The target was pyridoxal 5'-phosphate synthase from Drosophila, possibly a single domain of it. The site combined a helical stretch with neighbouring strands and loops, and the binder was a 125-residue nanobody. Every structure and binding outcome here came from prediction, with nothing measured.

Target sequence: MDDQRQNVIREPYCILRQWLSVASHVAPASQPRCACLATVDAAGQPATRMTNVRQINAAGLTFYTTLGSRVAGKIDNNPHVSLQFHWPQLRRSVHVSGTVSDVSALRSQLQFARYPREVQLGMHGIWASEKRSLCSRIMDYLAGISVSAPAPEEPLPLPWNWGGFLLQPSLYEFWHDNCDASSRRCMRFQRCLTLPRGRRYRVVNANRYDWVFDSFVEYGS

Starting nanobody: EVQLVESGGGVVQPGGSLRLSCAASGFTFSDYFLYWYRQAAGIERELIAYISTSGSSAYVDSVKGRFTISRDNSENTMYLQMNSLRAEDTGLYYCARQSVPRDEGGFEDYEPSHWGQGTLVTVSS

Here is the predicted structure of the unmutated complex.
Amino acid sequence: MDDQRQNVIREPYCILRQWLSVASHVAPASQPRCACLATVDAAGQPATRMTNVRQINAAGLTFYTTLGSRVAGKIDNNPHVSLQFHWPQLRRSVHVSGTVSDVSALRSQLQFARYPREVQLGMHGIWASEKRSLCSRIMDYLAGISVSAPAPEEPLPLPWNWGGFLLQPSLYEFWHDNCDASSRRCMRFQRCLTLPRGRRYRVVNANRYDWVFDSFVEYGS
Amino acid sequence: EVQLVESGGGVVQPGGSLRLSCAASGFTFSDYFLYWYRQAAGIERELIAYISTSGSSAYVDSVKGRFTISRDNSENTMYLQMNSLRAEDTGLYYCARQSVPRDEGGFEDYEPSHWGQGTLVTVSS
């Protein structure tokens, strides 16, 4: 009887959290939350940049980047993006694909407000000159003319070209490479709504039918 | 044990006012950002305001100018003063606390780790 041994395949975001937790313990200095973000501009040209994933839950992956206004334009035209995690010390990587939307302005403002003030100032370009005092750099940034530096407790505005985004996943792939690099294993999760005909699937759910699961080995990479 | 208890909800006519309170215990209140969330029927909880450890605050556009968040660190209590209430303000209001006492940049998550039970606000004509 197999009901004593539950073959429960967890929600993919739970697996990502677990793999991230392991990476953080094994190699904390490796910046395990850092992932490569791939976007496509209006002309169809791909671009990549590195970003830190701040939140991982059932709704998806949240990240903050300088793509604010430009990403909003791209999202309206082509909201499809990918994130790629790589943890070489574990021979693990994770690919996540889906669509992005803006998080609320309040959520973006909250993330910014939690940064230390010197990081906030740097995000506004206030230390653009390494040879100038912090006070002088604040004055240059705020007005381009000599003005009073902001009071120490005075809040800084959200940078105009920076904001938060939610990737709502349609595909997760969890890869683990063999030591000799002759093969690699994958656990793949795809949203259930449009399944290819004639293939066998294992359906994974915390809510039944959310994800189709497939596990395979790839040779010759 | 961390506890957050909301109170002050009720039924009010459009244009009316309510003041919500969140009584906190089991942690060093002054070390944490605090939040108000709102949940309308059939919708996920929405962050509507936060207040920092220094008392700085911000609001979602739909409540800006009408709602005021404040904190009294001596009483371990956070407040939400809601004025000029509208029908769309109807919902469950939750207070929440951040997961760690201080944010140091690169910090993972604003998602609150601790929640109150919620207090119902109904704005009906």

Numbering ran sequentially along each chain, without an antibody scheme. The target's helical stretch presented L106, R107, Q109, L110, Q111, A113 and R114, followed by Y115 and P116 in a loop. Its strands supplied R54, Q55, N57 and Y64, and another loop supplied R33.

In the starting nanobody, F33 and Y35 of CDR1, framework L47 and Y50 of CDR2 lay against the helix. From CDR3, Q98 met target R114, E108 met R33, E111 met Q55, and Y110 rested against Y64, L110, Q111 and R114. This design was the first reference, and each candidate was built from and compared with the reference of the moment.

The first candidate paired F33I in CDR1 with D103R in CDR3, and the modelled interaction got weaker. F33 had rested on target L110, A113 and R114, whereas D103 had no consistent partner. The candidate could not be placed reliably. Loss of the aromatic ring was a plausible cause, though the charge reversal could also have contributed. Neither swap was kept.

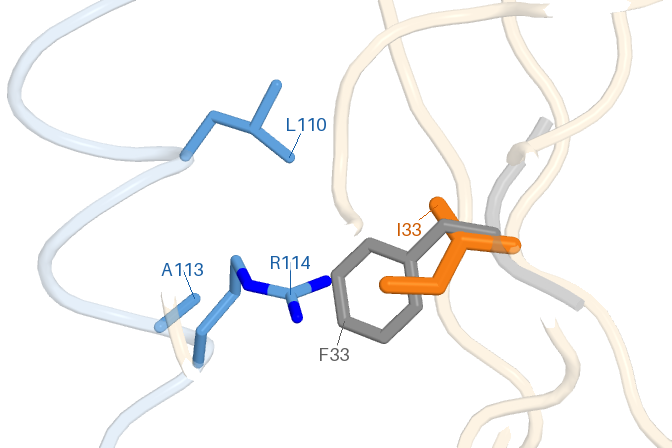
F33I beside target L110, A113 and R114, with the old side chain gray, the new one orange and target residues blue. The close-ups each come from a single predicted structure, whose polar contacts are dashed; some don't hold up in repeat predictions, and the text doesn't count them.

G106P, in CDR3, was computed to be favorable. The glycine had made no lasting contact, and the proline only grazed target R54, while binder Y35 lost its hydrogen bond to target R114. These contacts did not explain the gain, although proline restricts the backbone and may have steadied the loop. This candidate became the reference.

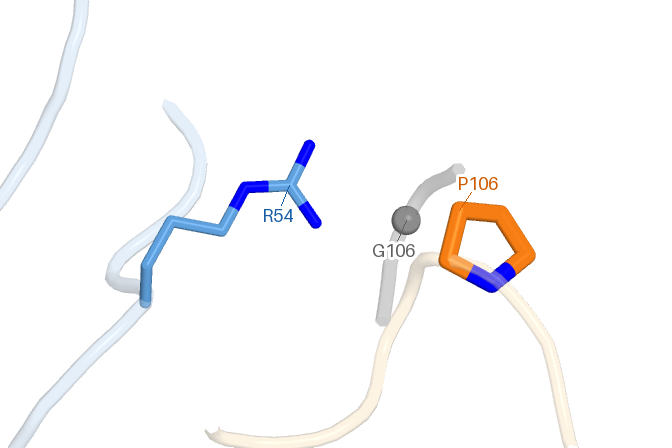
G106P shown with target R54.

With Y110W and E111L together in CDR3, the modelled interaction became much weaker. In the reference, Y110 lay against target Q55, L110 and R114 and hydrogen-bonded to Y64, and E111 hydrogen-bonded to target N57. No trustworthy pose emerged for the candidate. A bulkier ring beside a nonpolar leucine may have suited this partly polar patch poorly, but the two effects could not be separated. The reference stayed.

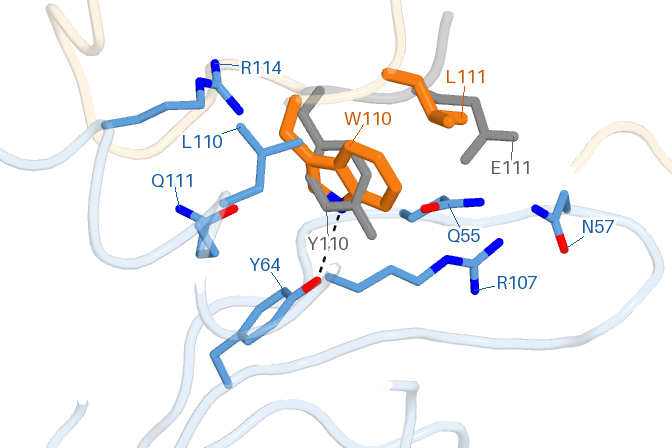
Y110W and E111L among target Q55, N57, Y64, R107, L110, Q111 and R114.

The pairing of F33L in CDR1 with D109V in CDR3 was computed to be strongly unfavorable. F33 had covered target L110, A113 and R114, while D109 had only brushed R17, R33, R54 and Q55. The new complex was too uncertain to read. Leucine lacks the flat face of phenylalanine, and valine removed a negative charge near several target arginines, so either could have mattered. Both swaps were dropped.

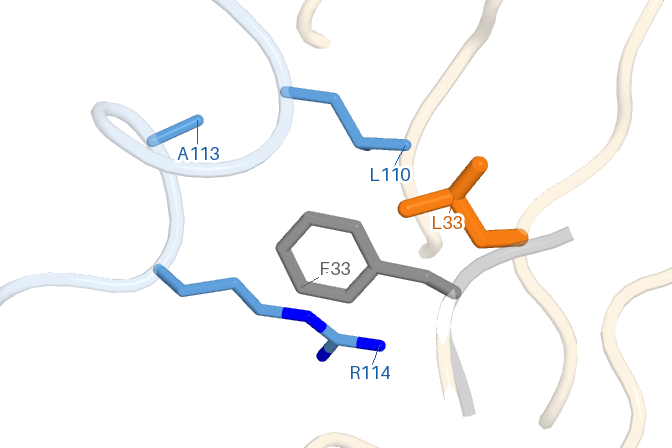
F33L against target L110, A113 and R114.

R102H, in CDR3, left the modelled interaction about the same. The arginine had hydrogen-bonded to the backbone of target Y115, and the histidine made only glancing contact with A113 and R114. That bond apparently contributed little, and the reference was retained.

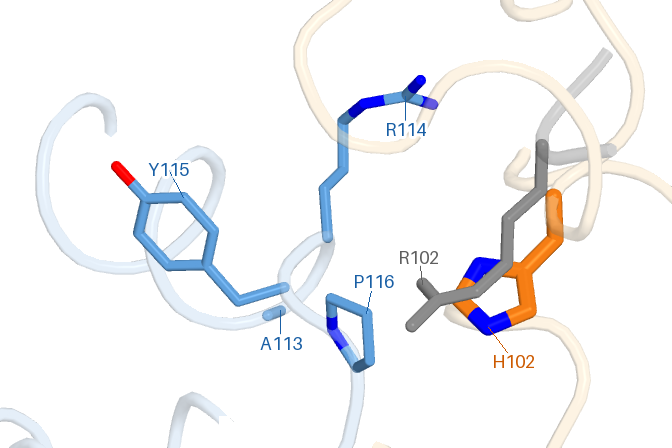
R102H near target A113, R114, Y115 and P116.

Removing the same side chain altogether, with R102G, was computed to be roughly neutral. Glycine gave up the bond to target Y115 and scarcely reached R114, which suggested that the interface did not depend on a side chain here. The reference kept R102.

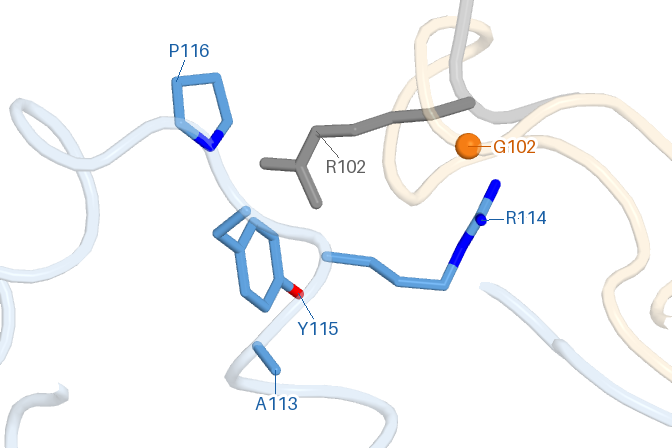
R102G with target A113, R114, Y115 and P116.

The next candidate combined Q98D and F107P in CDR3, and the modelled interaction got stronger. Q98 had only skimmed target R114, whereas D98 formed a salt bridge with it. The backbone of F107 had hydrogen-bonded to target R33, while P107 leaned on R114 instead. Binder E108 now settled against R33, gaining a salt bridge and a backbone hydrogen bond. Pairing acids with both arginines was a reasonable explanation, perhaps helped by a reshaped loop, but neither swap could be credited alone. Both joined G106P in the new reference.

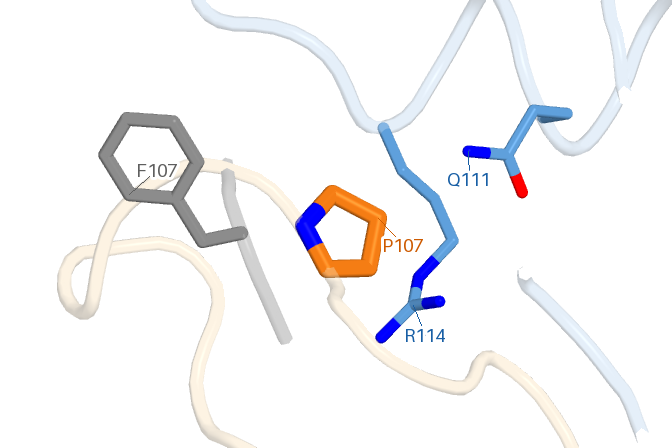
F107P with target Q111 and R114, the old binder laid onto the new pose.

F33L in CDR1, this time with D109A in CDR3, weakened the modelled interaction sharply. F33 had still sat on target L110, A113 and R114, and D109 had by now formed salt bridges with target R17 and R33. The prediction gave no dependable placement. Alanine could not maintain those charge pairs, but the ring was lost at the same time, so the cause remained ambiguous. The candidate was set aside.

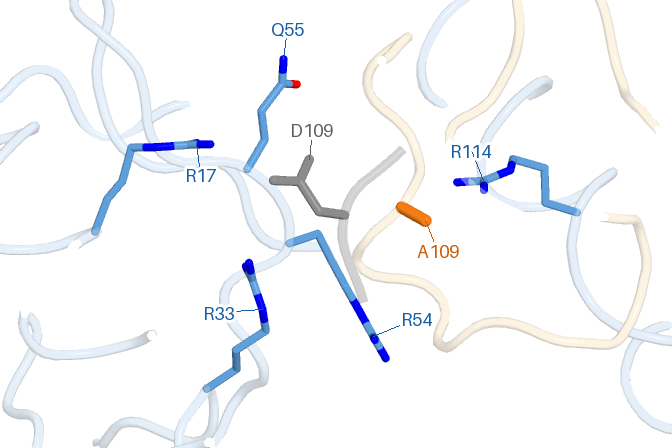
D109A with target R17, R33, R54, Q55 and R114, the candidate laid onto the earlier design's pose.

On its own, F33D was computed to be highly unfavorable. The ring's contacts with target L110, A113 and R114 gave way to a complex with no reliable arrangement. Although R114 was close, aspartate probably could not cover the nonpolar leucine and alanine, and burying its charge there would be costly. F33 stayed.

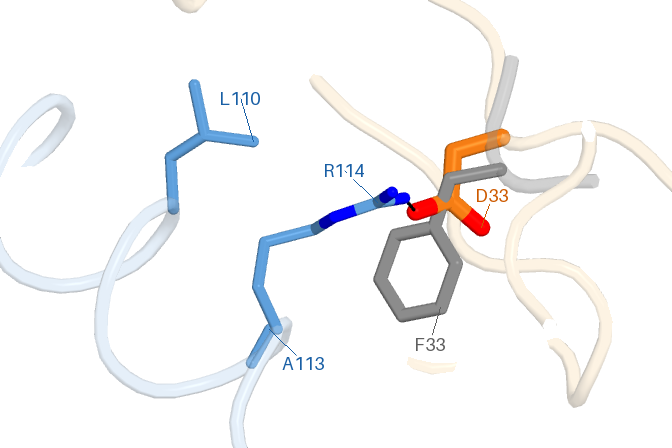
F33D beside target L110, A113 and R114.

After F33H, the modelled interaction was far weaker than in the reference. Phenylalanine had spanned target L110, A113 and R114, and the histidine candidate could not be positioned with confidence. A flat ring alone seemed insufficient, since histidine is smaller and more polar. Together with the aspartate result, this pointed to a need for a broad hydrophobic surface. The swap was discarded.

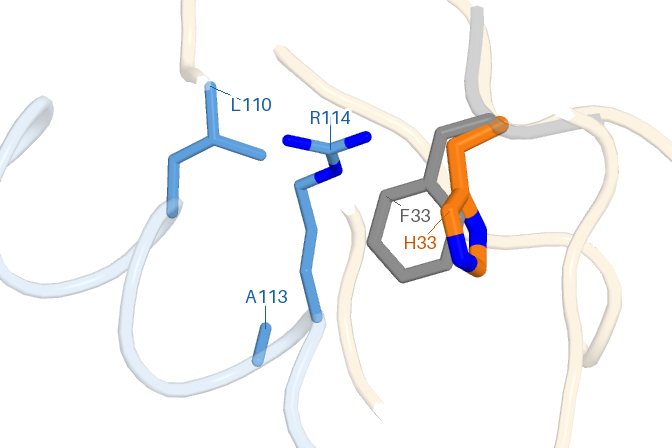
F33H with target L110, A113 and R114, the candidate laid onto the earlier design's pose.

E111W, in CDR3, made little difference to the modelled interaction. Glutamate had lightly touched target R17, Q55 and I56, and tryptophan only grazed Q55. Elsewhere, binder R102 gained a hydrogen bond to the backbone of target A113, P106 came against R114, and Y110 formed a backbone-to-backbone bond with R54. In return, binder E44 and D109 lost salt bridges to target R208 and R17 respectively, and E108 lost its backbone bond to R33. These shifts may have cancelled out, and the swap was not carried forward.

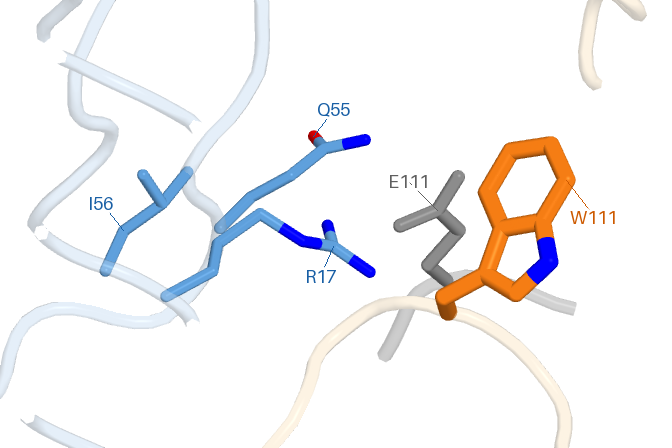
E111W near target R17, Q55 and I56.

At the same position, E111H was computed to be about neutral. The glutamate's faint contacts disappeared, and histidine found no steady partner. Binder P106 gained contact with target R114, while E44 lost its salt bridge to target R208 and E108 lost both its salt bridge and its backbone bond to target R33. Position 111 looked peripheral and tolerant, and the reference was unchanged.

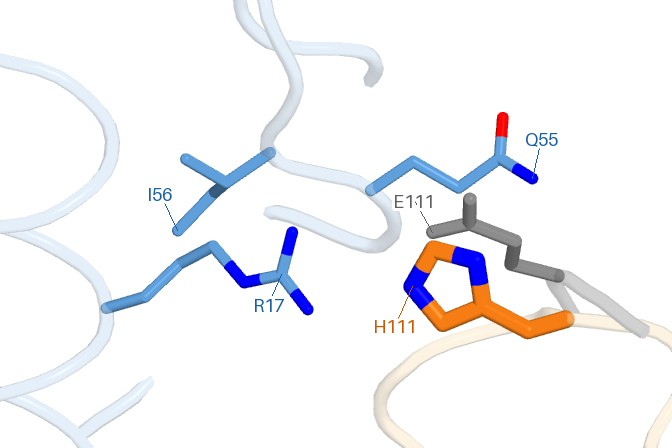
E111H alongside target R17, Q55 and I56.

Y110D, in CDR3, made the modelled interaction stronger. Tyrosine had lain against target Q55, R107, L110 and R114, with a hydrogen bond to R107. Aspartate nestled against target R54, Q55 and Y64, hydrogen-bonded to Y64, paired backbone to backbone with R54, and formed a salt bridge with R114. Binder Y35 regained its hydrogen bond to R114. Binder R102 traded a bond to the backbone of target R114 for one to A113 and met P116, while binder E108 lost its packing and backbone bond with R33. A short acid seemed to suit this spot by linking the strand residues to the helix arginine. This candidate became the reference.

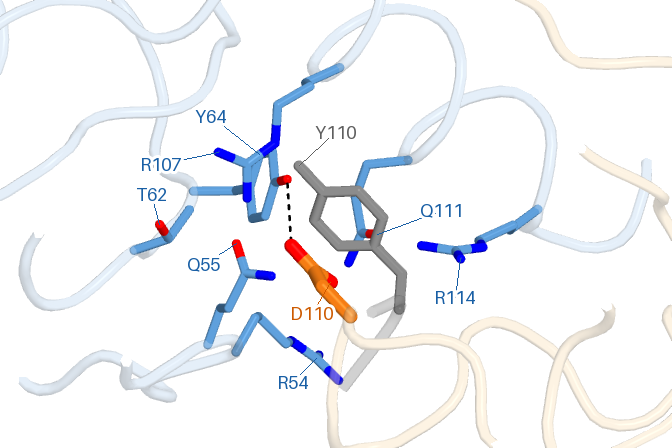
Y110D among target R54, Q55, T62, Y64, R107, Q111 and R114.

In CDR2, Y50N was computed to be very unfavorable. Tyrosine had stretched across target L106, Q109, L110 and A113, and no convincing pose was found with asparagine. The small polar amide presumably could not cover this largely nonpolar face of the helix. Y50 was retained.

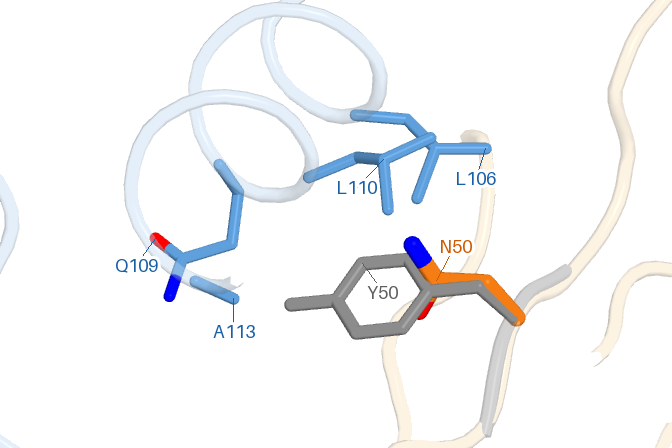
Y50N with target L106, Q109, L110 and A113, the candidate laid onto the earlier design's pose.

With R102V in CDR3, the modelled interaction held about level. Arginine had hydrogen-bonded to the backbones of target A113 and Y115 and rested on P116, whereas valine only brushed R114. As with histidine and glycine, the arginine's contacts appeared dispensable. The reference stood.

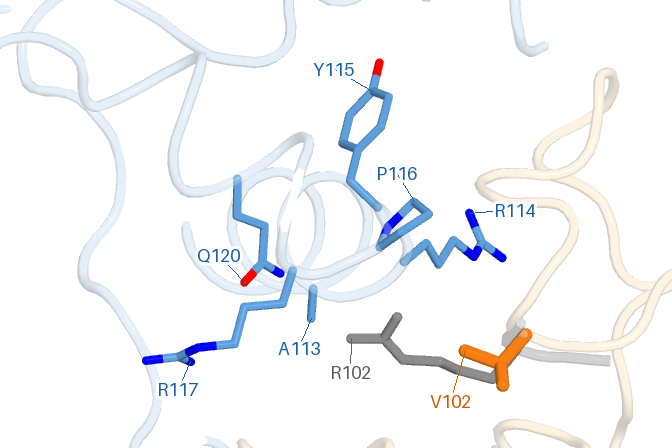
R102V near target A113, R114, Y115, P116, R117 and Q120.

The best design overall was the Y110D candidate, which also carried Q98D, G106P and F107P. Its modelled interaction was far stronger than that of the start, and its interface was predicted with moderate confidence.

Final nanobody: EVQLVESGGGVVQPGGSLRLSCAASGFTFSDYFLYWYRQAAGIERELIAYISTSGSSAYVDSVKGRFTISRDNSENTMYLQMNSLRAEDTGLYYCARDSVPRDEGPPEDDEPSHWGQGTLVTVSS

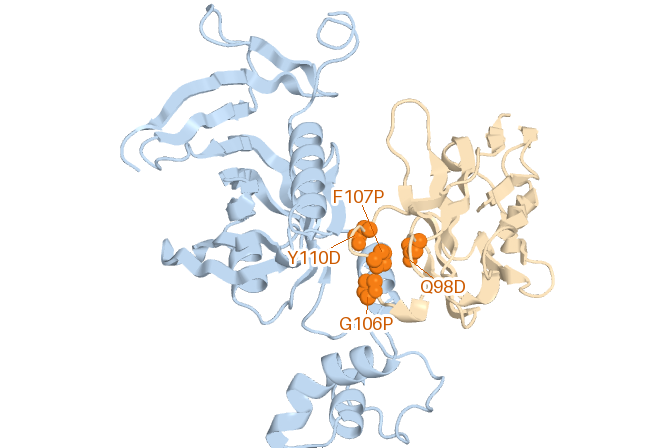
The whole final complex, with the target pale blue, the binder pale orange and the side chains that differ from the start as orange spheres.

Against this target, the predictions favored broad hydrophobic cover for the helix. Binder F33 lay over target L110, A113 and R114, and Y50 over L106, Q109, L110 and A113. Binder Y35 and L47 completed that surface but were never varied. The predictions also favored short acids at binder positions 98 and 110, both paired with target R114, and prolines at 106 and 107, which rested on that same arginine and may have stiffened CDR3. D110 and P106 each had the support of a single swap, whereas D98 and P107 were tested only together.

The clearest changes to avoid were smaller, polar side chains at binder positions 33 and 50. Aliphatic residues at 33, loss of the D109 acid that faced target R33, and tryptophan at 110 also warranted caution, though each appeared only in a double swap. Positions 102 and 111 accepted quite different side chains with little computed change. The predictions thus favored keeping the aromatic rings on the helix and surrounding target R114 with a compact, acidic CDR3.